Scientist: The target is a Suhb-like protein from Nautiliaceae: MNNLSTHFVDAALCSSLKIIRALYEELNLFEEKGIGFGGDRSLNIDLIAERILVEKLSEFGNILSEEAGFIDNGKDKTIIIDPIDGSYNVSNNIPYFGTSIYLEDTVSVVVNLSNGDYFIRDENGKKFDNLFRKPFHATFRHDVILFEKAYQNPDIVKKLNDNGLKFRAPGALSLSLSYGESSKAVIYKGEIREFDIAAAKFYNKDCFWHFEDDLIVMSPKYEYLEKVVNIIKG

The starting nanobody, numbered sequentially along its chain, is: QVQLQESGGGLVQAGGSLRLSCAASGSSLSNSQVGWYRQAPGKQREFVAISNTQESGVAGSVKGRFTISRDNAKNTVYLQMNSLEPEDTAVYYCNVLEGVRLYWGQGTQVTVSA

Structure prediction before any mutation:
Amino acid sequence: MNNLSTHFVDAALCSSLKIIRALYEELNLFEEKGIGFGGDRSLNIDLIAERILVEKLSEFGNILSEEAGFIDNGKDKTIIIDPIDGSYNVSNNIPYFGTSIYLEDTVSVVVNLSNGDYFIRDENGKKFDNLFRKPFHATFRHDVILFEKAYQNPDIVKKLNDNGLKFRAPGALSLSLSYGESSKAVIYKGEIREFDIAAAKFYNKDCFWHFEDDLIVMSPKYEYLEKVVNIIKG
Amino acid sequence: QVQLQESGGGLVQAGGSLRLSCAASGSSLSNSQVGWYRQAPGKQREFVAISNTQESGVAGSVKGRFTISRDNAKNTVYLQMNSLEPEDTAVYYCNVLEGVRLYWGQGTQVTVSA
Repeated sequence: MNNLSTHFVDAALCSSLKIIRALYEELNLFEEKGIGFGGDRSLNIDLIAERILVEKLSEFGNILSEEAGFIDNGKDKTIIIDPIDGSYNVSNNIPYFGTSIYLEDTVSVVVNLSNGDYFIRDENGKKFDNLFRKPFHATFRHDVILFEKAYQNPDIVKKLNDNGLKFRAPGALSLSLSYGESSKAVIYKGEIREFDIAAAKFYNKDCFWHFEDDLIVMSPKYEYLEKVVNIIKG
Repeated sequence: QVQLQESGGGLVQAGGSLRLSCAASGSSLSNSQVGWYRQAPGKQREFVAISNTQESGVAGSVKGRFTISRDNAKNTVYLQMNSLEPEDTAVYYCNVLEGVRLYWGQGTQVTVSA
């Protein structure tokens, strides 16, 4: 049993519950508060989520945050966080947004803050569960691609459609990469930032990945990865 | 910094076999995704084989003929190529995915004569 991993996961999930509570209790959640370290605008909810995570997680490592940048806590390991993945969704009442938490080389925690699903990996393996209810477990069909930034990539959209491949562009990359284990594939084309992918990459390191300058494709099956990459590059 | 060295290419007659090797330094392959790609003259580089920590696979065009394997003690990945055809003629590259970066070897030439 690894007490560090268990305590880290407990702190991450506790933080996530506090962030969810803040969605129901705070006023002015979606006021703009400037530009974060990662270059995106910050909403008040982003800063609230960051504060909650920093408070609970600082005992486990230094923190590299999409909002504040590097926070030196005098530790040997770094925690990479994206406090709110999908801020545009939550501020427009679209229920697909989450938090992404990665303890360097040790533990990943991704939480879908809209429904309570969570994705954890540590040295003992991966776990998909839910904060509030029994998780939805099934033998999924893997029929749908999750394509983040699809609107910026009309040529890829056309190629997928011409090959009869259905997709959704749900709007939160870390969630889409996490749910990718039950999808046909995940596609992202755009600027690749560590905050956006580190936790999901660790969670799904047993999936198949294609990284190229500004392109990510991942799939639980190599045949799907091969097909999708060939279609994109063809 | 990951460095990769391919070997085992050469000239072989159709129907023959070759075994390509990819030796890695600067990273342990036991926890990495590794792959083989090939590029024929005038064509785009195409997928041949991939292996991660749980399973391996090959492209449909080489299924039943090519196999990817690892030797973690030697930090080396292999591509066993059987029943070679002239269409398999290409420069073969291995790669390793470490973190978010994909590292490539220099390539080894495979030529299959009729």

Colleague: All structures and binding effects here are computed rather than measured, and only experiments could confirm them.

Scientist: What does the binder change S56V do?

Colleague: Ser56, in CDR2, only grazes the target's Tyr222. The mutant is inferior by the score to the starting design, which remains the incumbent. It has no reliable pose, and so faint a contact doesn't explain the loss.

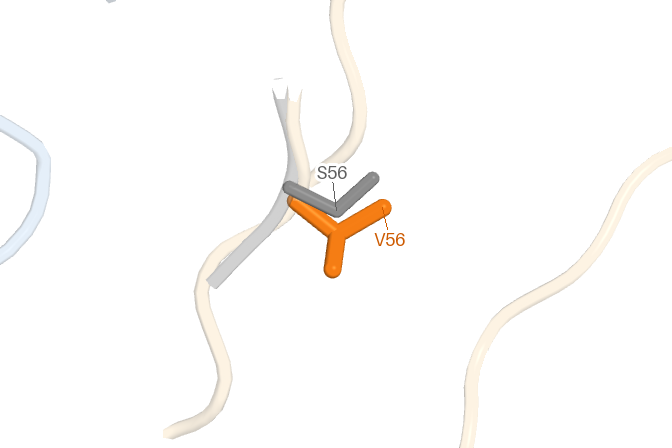
S56V, with no target residue near enough to draw; close-ups show old side chains gray, new ones orange and target residues blue. These views use one predicted model apiece and draw its polar contacts as dashes; some don't hold up in repeat predictions, and the text doesn't count them.

Scientist: And Q33N?

Colleague: Gln33, in CDR1, rests against the target's Trp209 and hydrogen-bonds to its backbone. By the score, this mutant is far inferior. It cannot be placed with confidence; asparagine, one carbon shorter, probably reaches that backbone less comfortably.

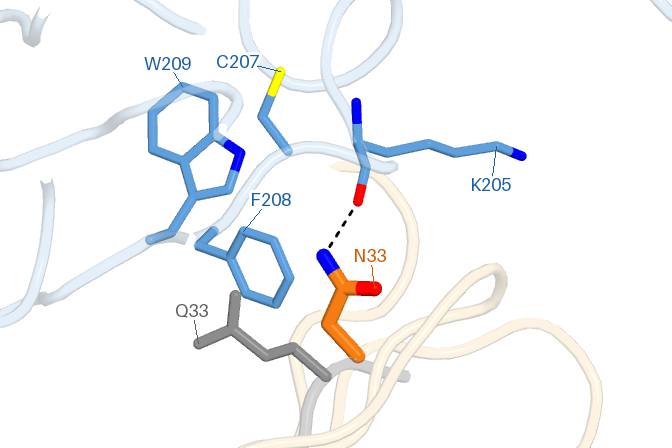
Q33N beside target Lys205, Cys207, Phe208 and Trp209.

Scientist: Suppose Q33N comes with E55D?

Colleague: Gln33 holds target Trp209, while Glu55 in CDR2 leans on target Phe208. The pair is far inferior by the score. No dependable pose emerges, so E55D does not rescue Q33N.

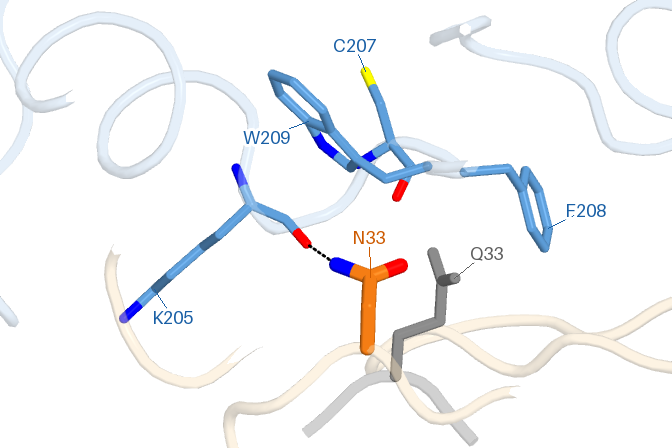
Q33N in the double mutant, with target Lys205, Cys207, Phe208 and Trp209.

Scientist: What about N52I?

Colleague: Asn52, in CDR2, hydrogen-bonds to the target backbone at Asp206 and Cys207 and lies against Asp206 and Phe208. The mutant comes out far inferior by the score. Its pose is uncertain, plausibly because isoleucine's side chain cannot make those bonds.

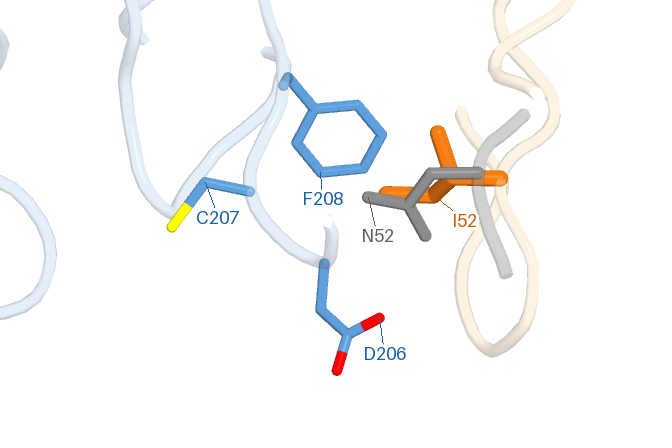
N52I laid onto the incumbent's pose, with target Asp206, Cys207 and Phe208.

Scientist: How do Q54T and V100A fare together?

Colleague: Gln54, in CDR2, hydrogen-bonds to target Asp206, and Val100, in CDR3, touches target Ile197 and Phe211. The mutant is about level by the score, so the incumbent stays. Thr54 only skims Asp206, while Ala100 meets target Tyr102 and Ala198 and bonds through its backbone to target Lys201. Binder Arg45 gains a backbone bond to target Lys233, but binder Asn52 loses its Cys207 bond. Gains and losses may cancel.

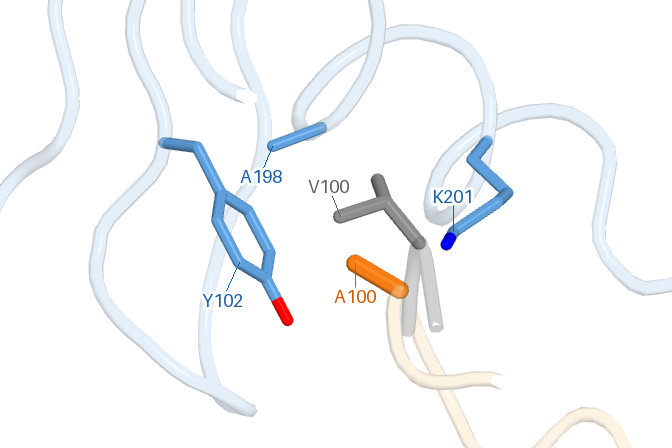
V100A with target Tyr102, Ala198 and Lys201, the old binder laid onto the new pose.

Scientist: And E55D with S56V?

Colleague: Glu55 lies on target Phe208, and Ser56 brushes target Tyr222. This mutant is far superior by the score and becomes the incumbent. Asp55 keeps the Phe208 contact, and Val56 grazes that ring, which binder Ile50 leaves. In the framework, Phe47 gains target His210, and Arg45's backbone bonds to target Lys233. Since S56V alone hurts, the benefit seems to need Asp55, perhaps through a reseating of the binder.

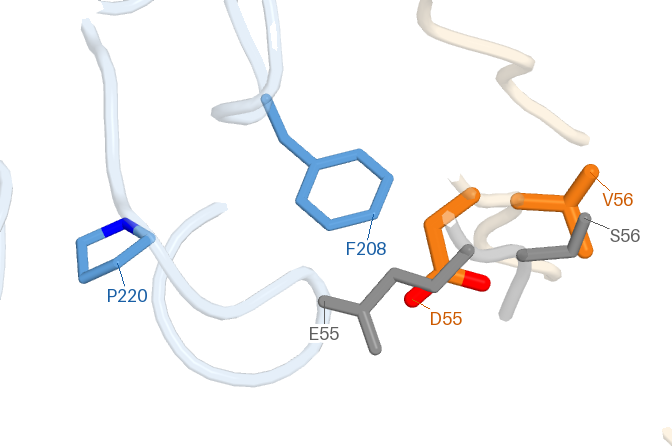
E55D and S56V near target Phe208 and Pro220.

Scientist: What happens with I50D plus L102Y?

Colleague: Ile50, in CDR2, contacts target Tyr222, and Leu102, in CDR3, contacts target Phe211. By the score the result is far inferior, and no trustworthy pose appears. Burying a charge or crowding in a larger ring could each be responsible.

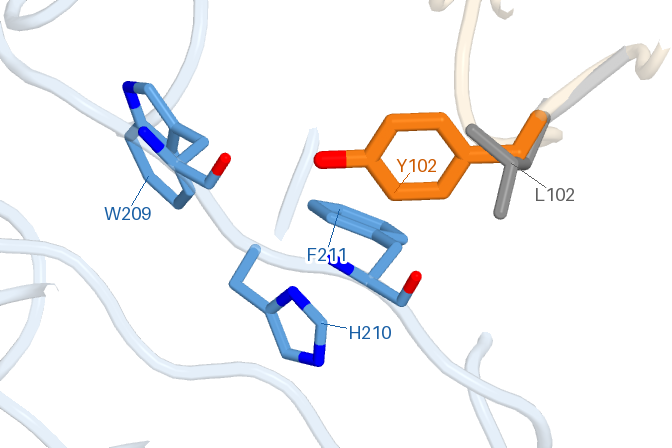
L102Y laid onto the incumbent's pose, with target Trp209, His210 and Phe211.

Scientist: And V100A by itself?

Colleague: Val100 now sits against target Glu194 and Ile197. The mutant is far inferior by the score. Alanine keeps only Ile197, suggesting that valine's bulk matters in this pose. The earlier level result involves a different background, where alanine finds other partners.

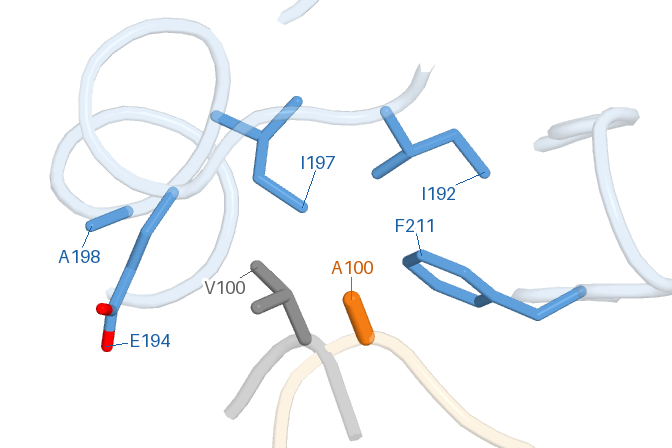
V100A among target Ile192, Glu194, Ile197, Ala198 and Phe211.

Scientist: What about Q54T with L97I?

Colleague: Gln54 rests on target Asp206, and Leu97, in CDR3, on target Lys201, Trp209 and Phe211. Superior by the score, this mutant takes over as incumbent. Both new residues keep those partners, while binder Ile50, Asn52 and Val100 add packing against target Phe208, Cys207 and Ile192, respectively. Side chains that branch nearer the backbone may settle the loops, but neither change can be credited alone.

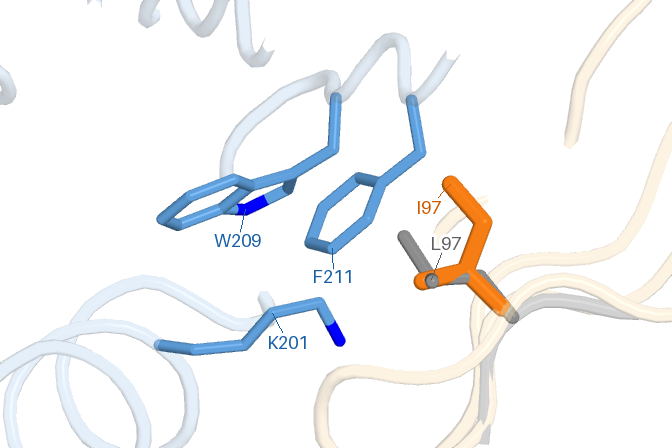
L97I against target Lys201, Trp209 and Phe211.

Scientist: What does S32E do?

Colleague: Ser32, in CDR1, has no lasting contact with the target. The change proves superior by the score and joins the incumbent. Glu32 has no steady partner either, though framework Tyr37 gains a hydrogen bond to target His210 and binder Asn52 loses its packing against target Cys207. Attraction to the target's nearby Lys201 might help, but the contacts don't settle it.

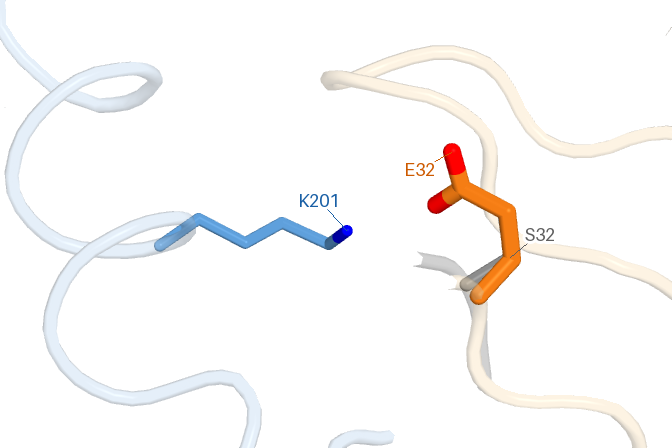
S32E near target Lys201.

Scientist: And A59V?

Colleague: Ala59, in CDR2, hydrogen-bonds through its backbone to target Tyr222. The mutant is inferior by the score. Val59 loses that bond and merely brushes Tyr222 and Glu226, while binder Phe47 comes off target Leu225 and Glu226. The extra bulk probably pries this patch apart.

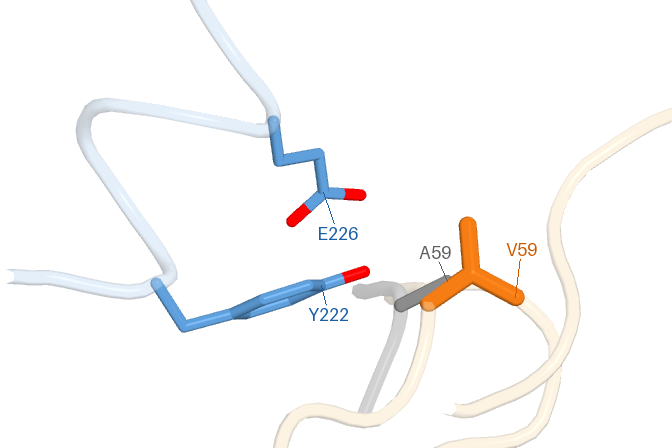
A59V beside target Tyr222 and Glu226.

Scientist: How about V56G?

Colleague: Val56 makes only glancing contact with target Phe208. By the score, glycine is far inferior. It still grazes Phe208, but binder Phe47 loses target His210 and Leu225, and binder Val100 loses target Ile192. Binder Phe47 and Val58 pick up target Tyr222. A more flexible CDR2 may let the whole interface shift.

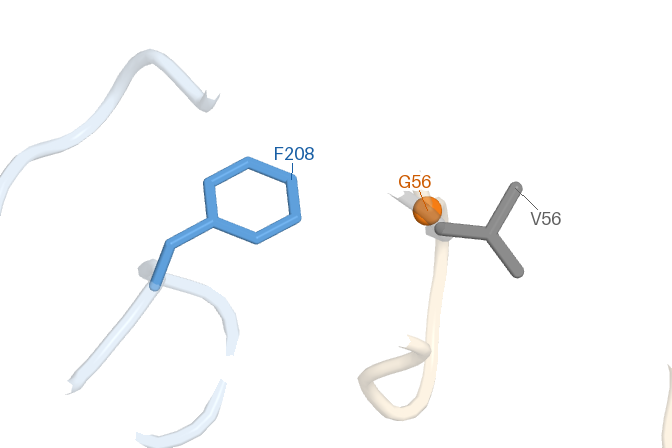
V56G beside target Phe208.

Scientist: What of Q33N together with A59G?

Colleague: Gln33 bonds to the backbone of target Trp209, and Ala59's backbone to target Tyr222. The combination is inferior by the score. Yet both bonds survive, binder Asn33 and Asn31 add bonds to target Lys205, and binder Glu32 forms a salt bridge with target Lys201. These contacts don't account for the decline.

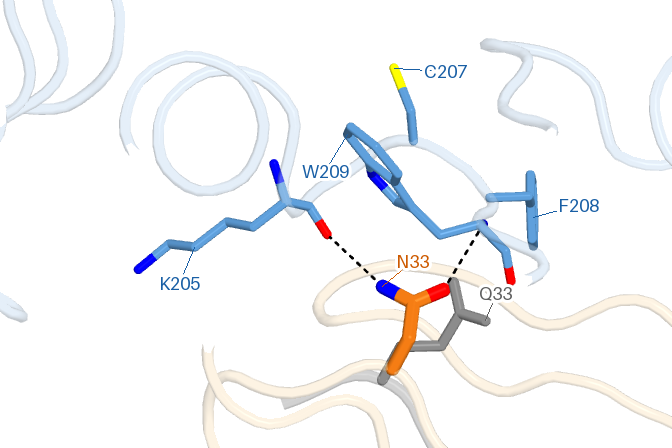
Q33N, from the pairing with A59G, near target Lys205, Cys207, Phe208 and Trp209.

Scientist: And N52F with V58W?

Colleague: Asn52 bonds to the target backbone at Asp206 and Cys207, while Val58, also in CDR2, skims target Tyr222 and Glu226. This mutant is far inferior by the score and lacks a convincing pose. Losing Asn52's bonds would echo N52I, although the bulky tryptophan may contribute.

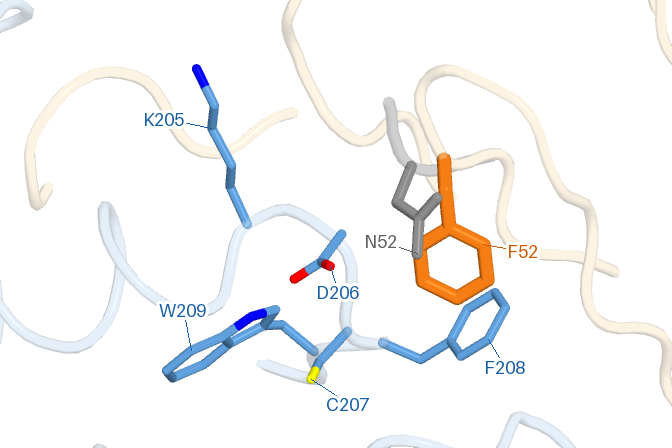
N52F laid onto the incumbent's pose, with target Lys205 through Trp209.

Scientist: What about Q33N with T54A?

Colleague: Gln33 holds target Trp209, and Thr54 by now scarcely reaches target Asp206. By the score the mutant is inferior, so the incumbent stands. Asn33 bonds to the target backbone at Cys207 and Trp209, and Ala54 still grazes Asp206. Binder Glu32 pairs with target Lys201, and binder Thr53 bonds to target Lys205's backbone. The added bonds leave the loss unexplained, though every mutant carrying Asn33 falls behind.

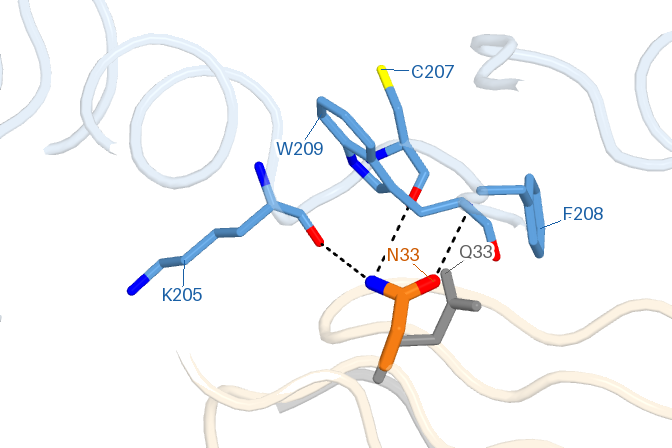
Q33N, from the pairing with T54A, near target Lys205, Cys207, Phe208 and Trp209.

Scientist: Which design is best overall?

Colleague: The one carrying S32E, Q54T, E55D, S56V and L97I. It is far superior to the start by the score, with a confidently predicted interface. Its sequence is: QVQLQESGGGLVQAGGSLRLSCAASGSSLSNEQVGWYRQAPGKQREFVAISNTTDVGVAGSVKGRFTISRDNAKNTVYLQMNSLEPEDTAVYYCNVIEGVRLYWGQGTQVTVSA

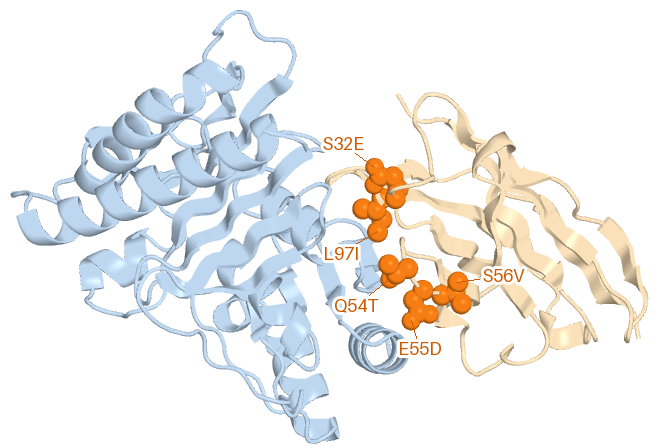
The final complex, target pale blue and binder pale orange, with side chains that differ from the start as orange spheres.

Scientist: So what does this target want from a binder?

Colleague: The predictions favor amides that hydrogen-bond to its backbone: Gln33 for target Trp209, and Asn52 for target Asp206 and Cys207. Around these they favor aliphatic side chains: Ile50 on target Phe208 and Tyr222, Ile97 and Leu102 on target Phe211, and Val100 on target Ile192 and Ile197. Framework aromatics extend the interface, with Tyr37 on target His210 and Phe47 on the target helix bearing Leu225 and Glu226.

They also favor Asp55 paired with Val56, glutamate at binder position 32 and a small alanine at 59. They argue against shortening Gln33 or Val100, putting a hydrophobic residue at 52, glycine at 56 or more bulk at 59, and combining a charge at 50 with tyrosine at 102.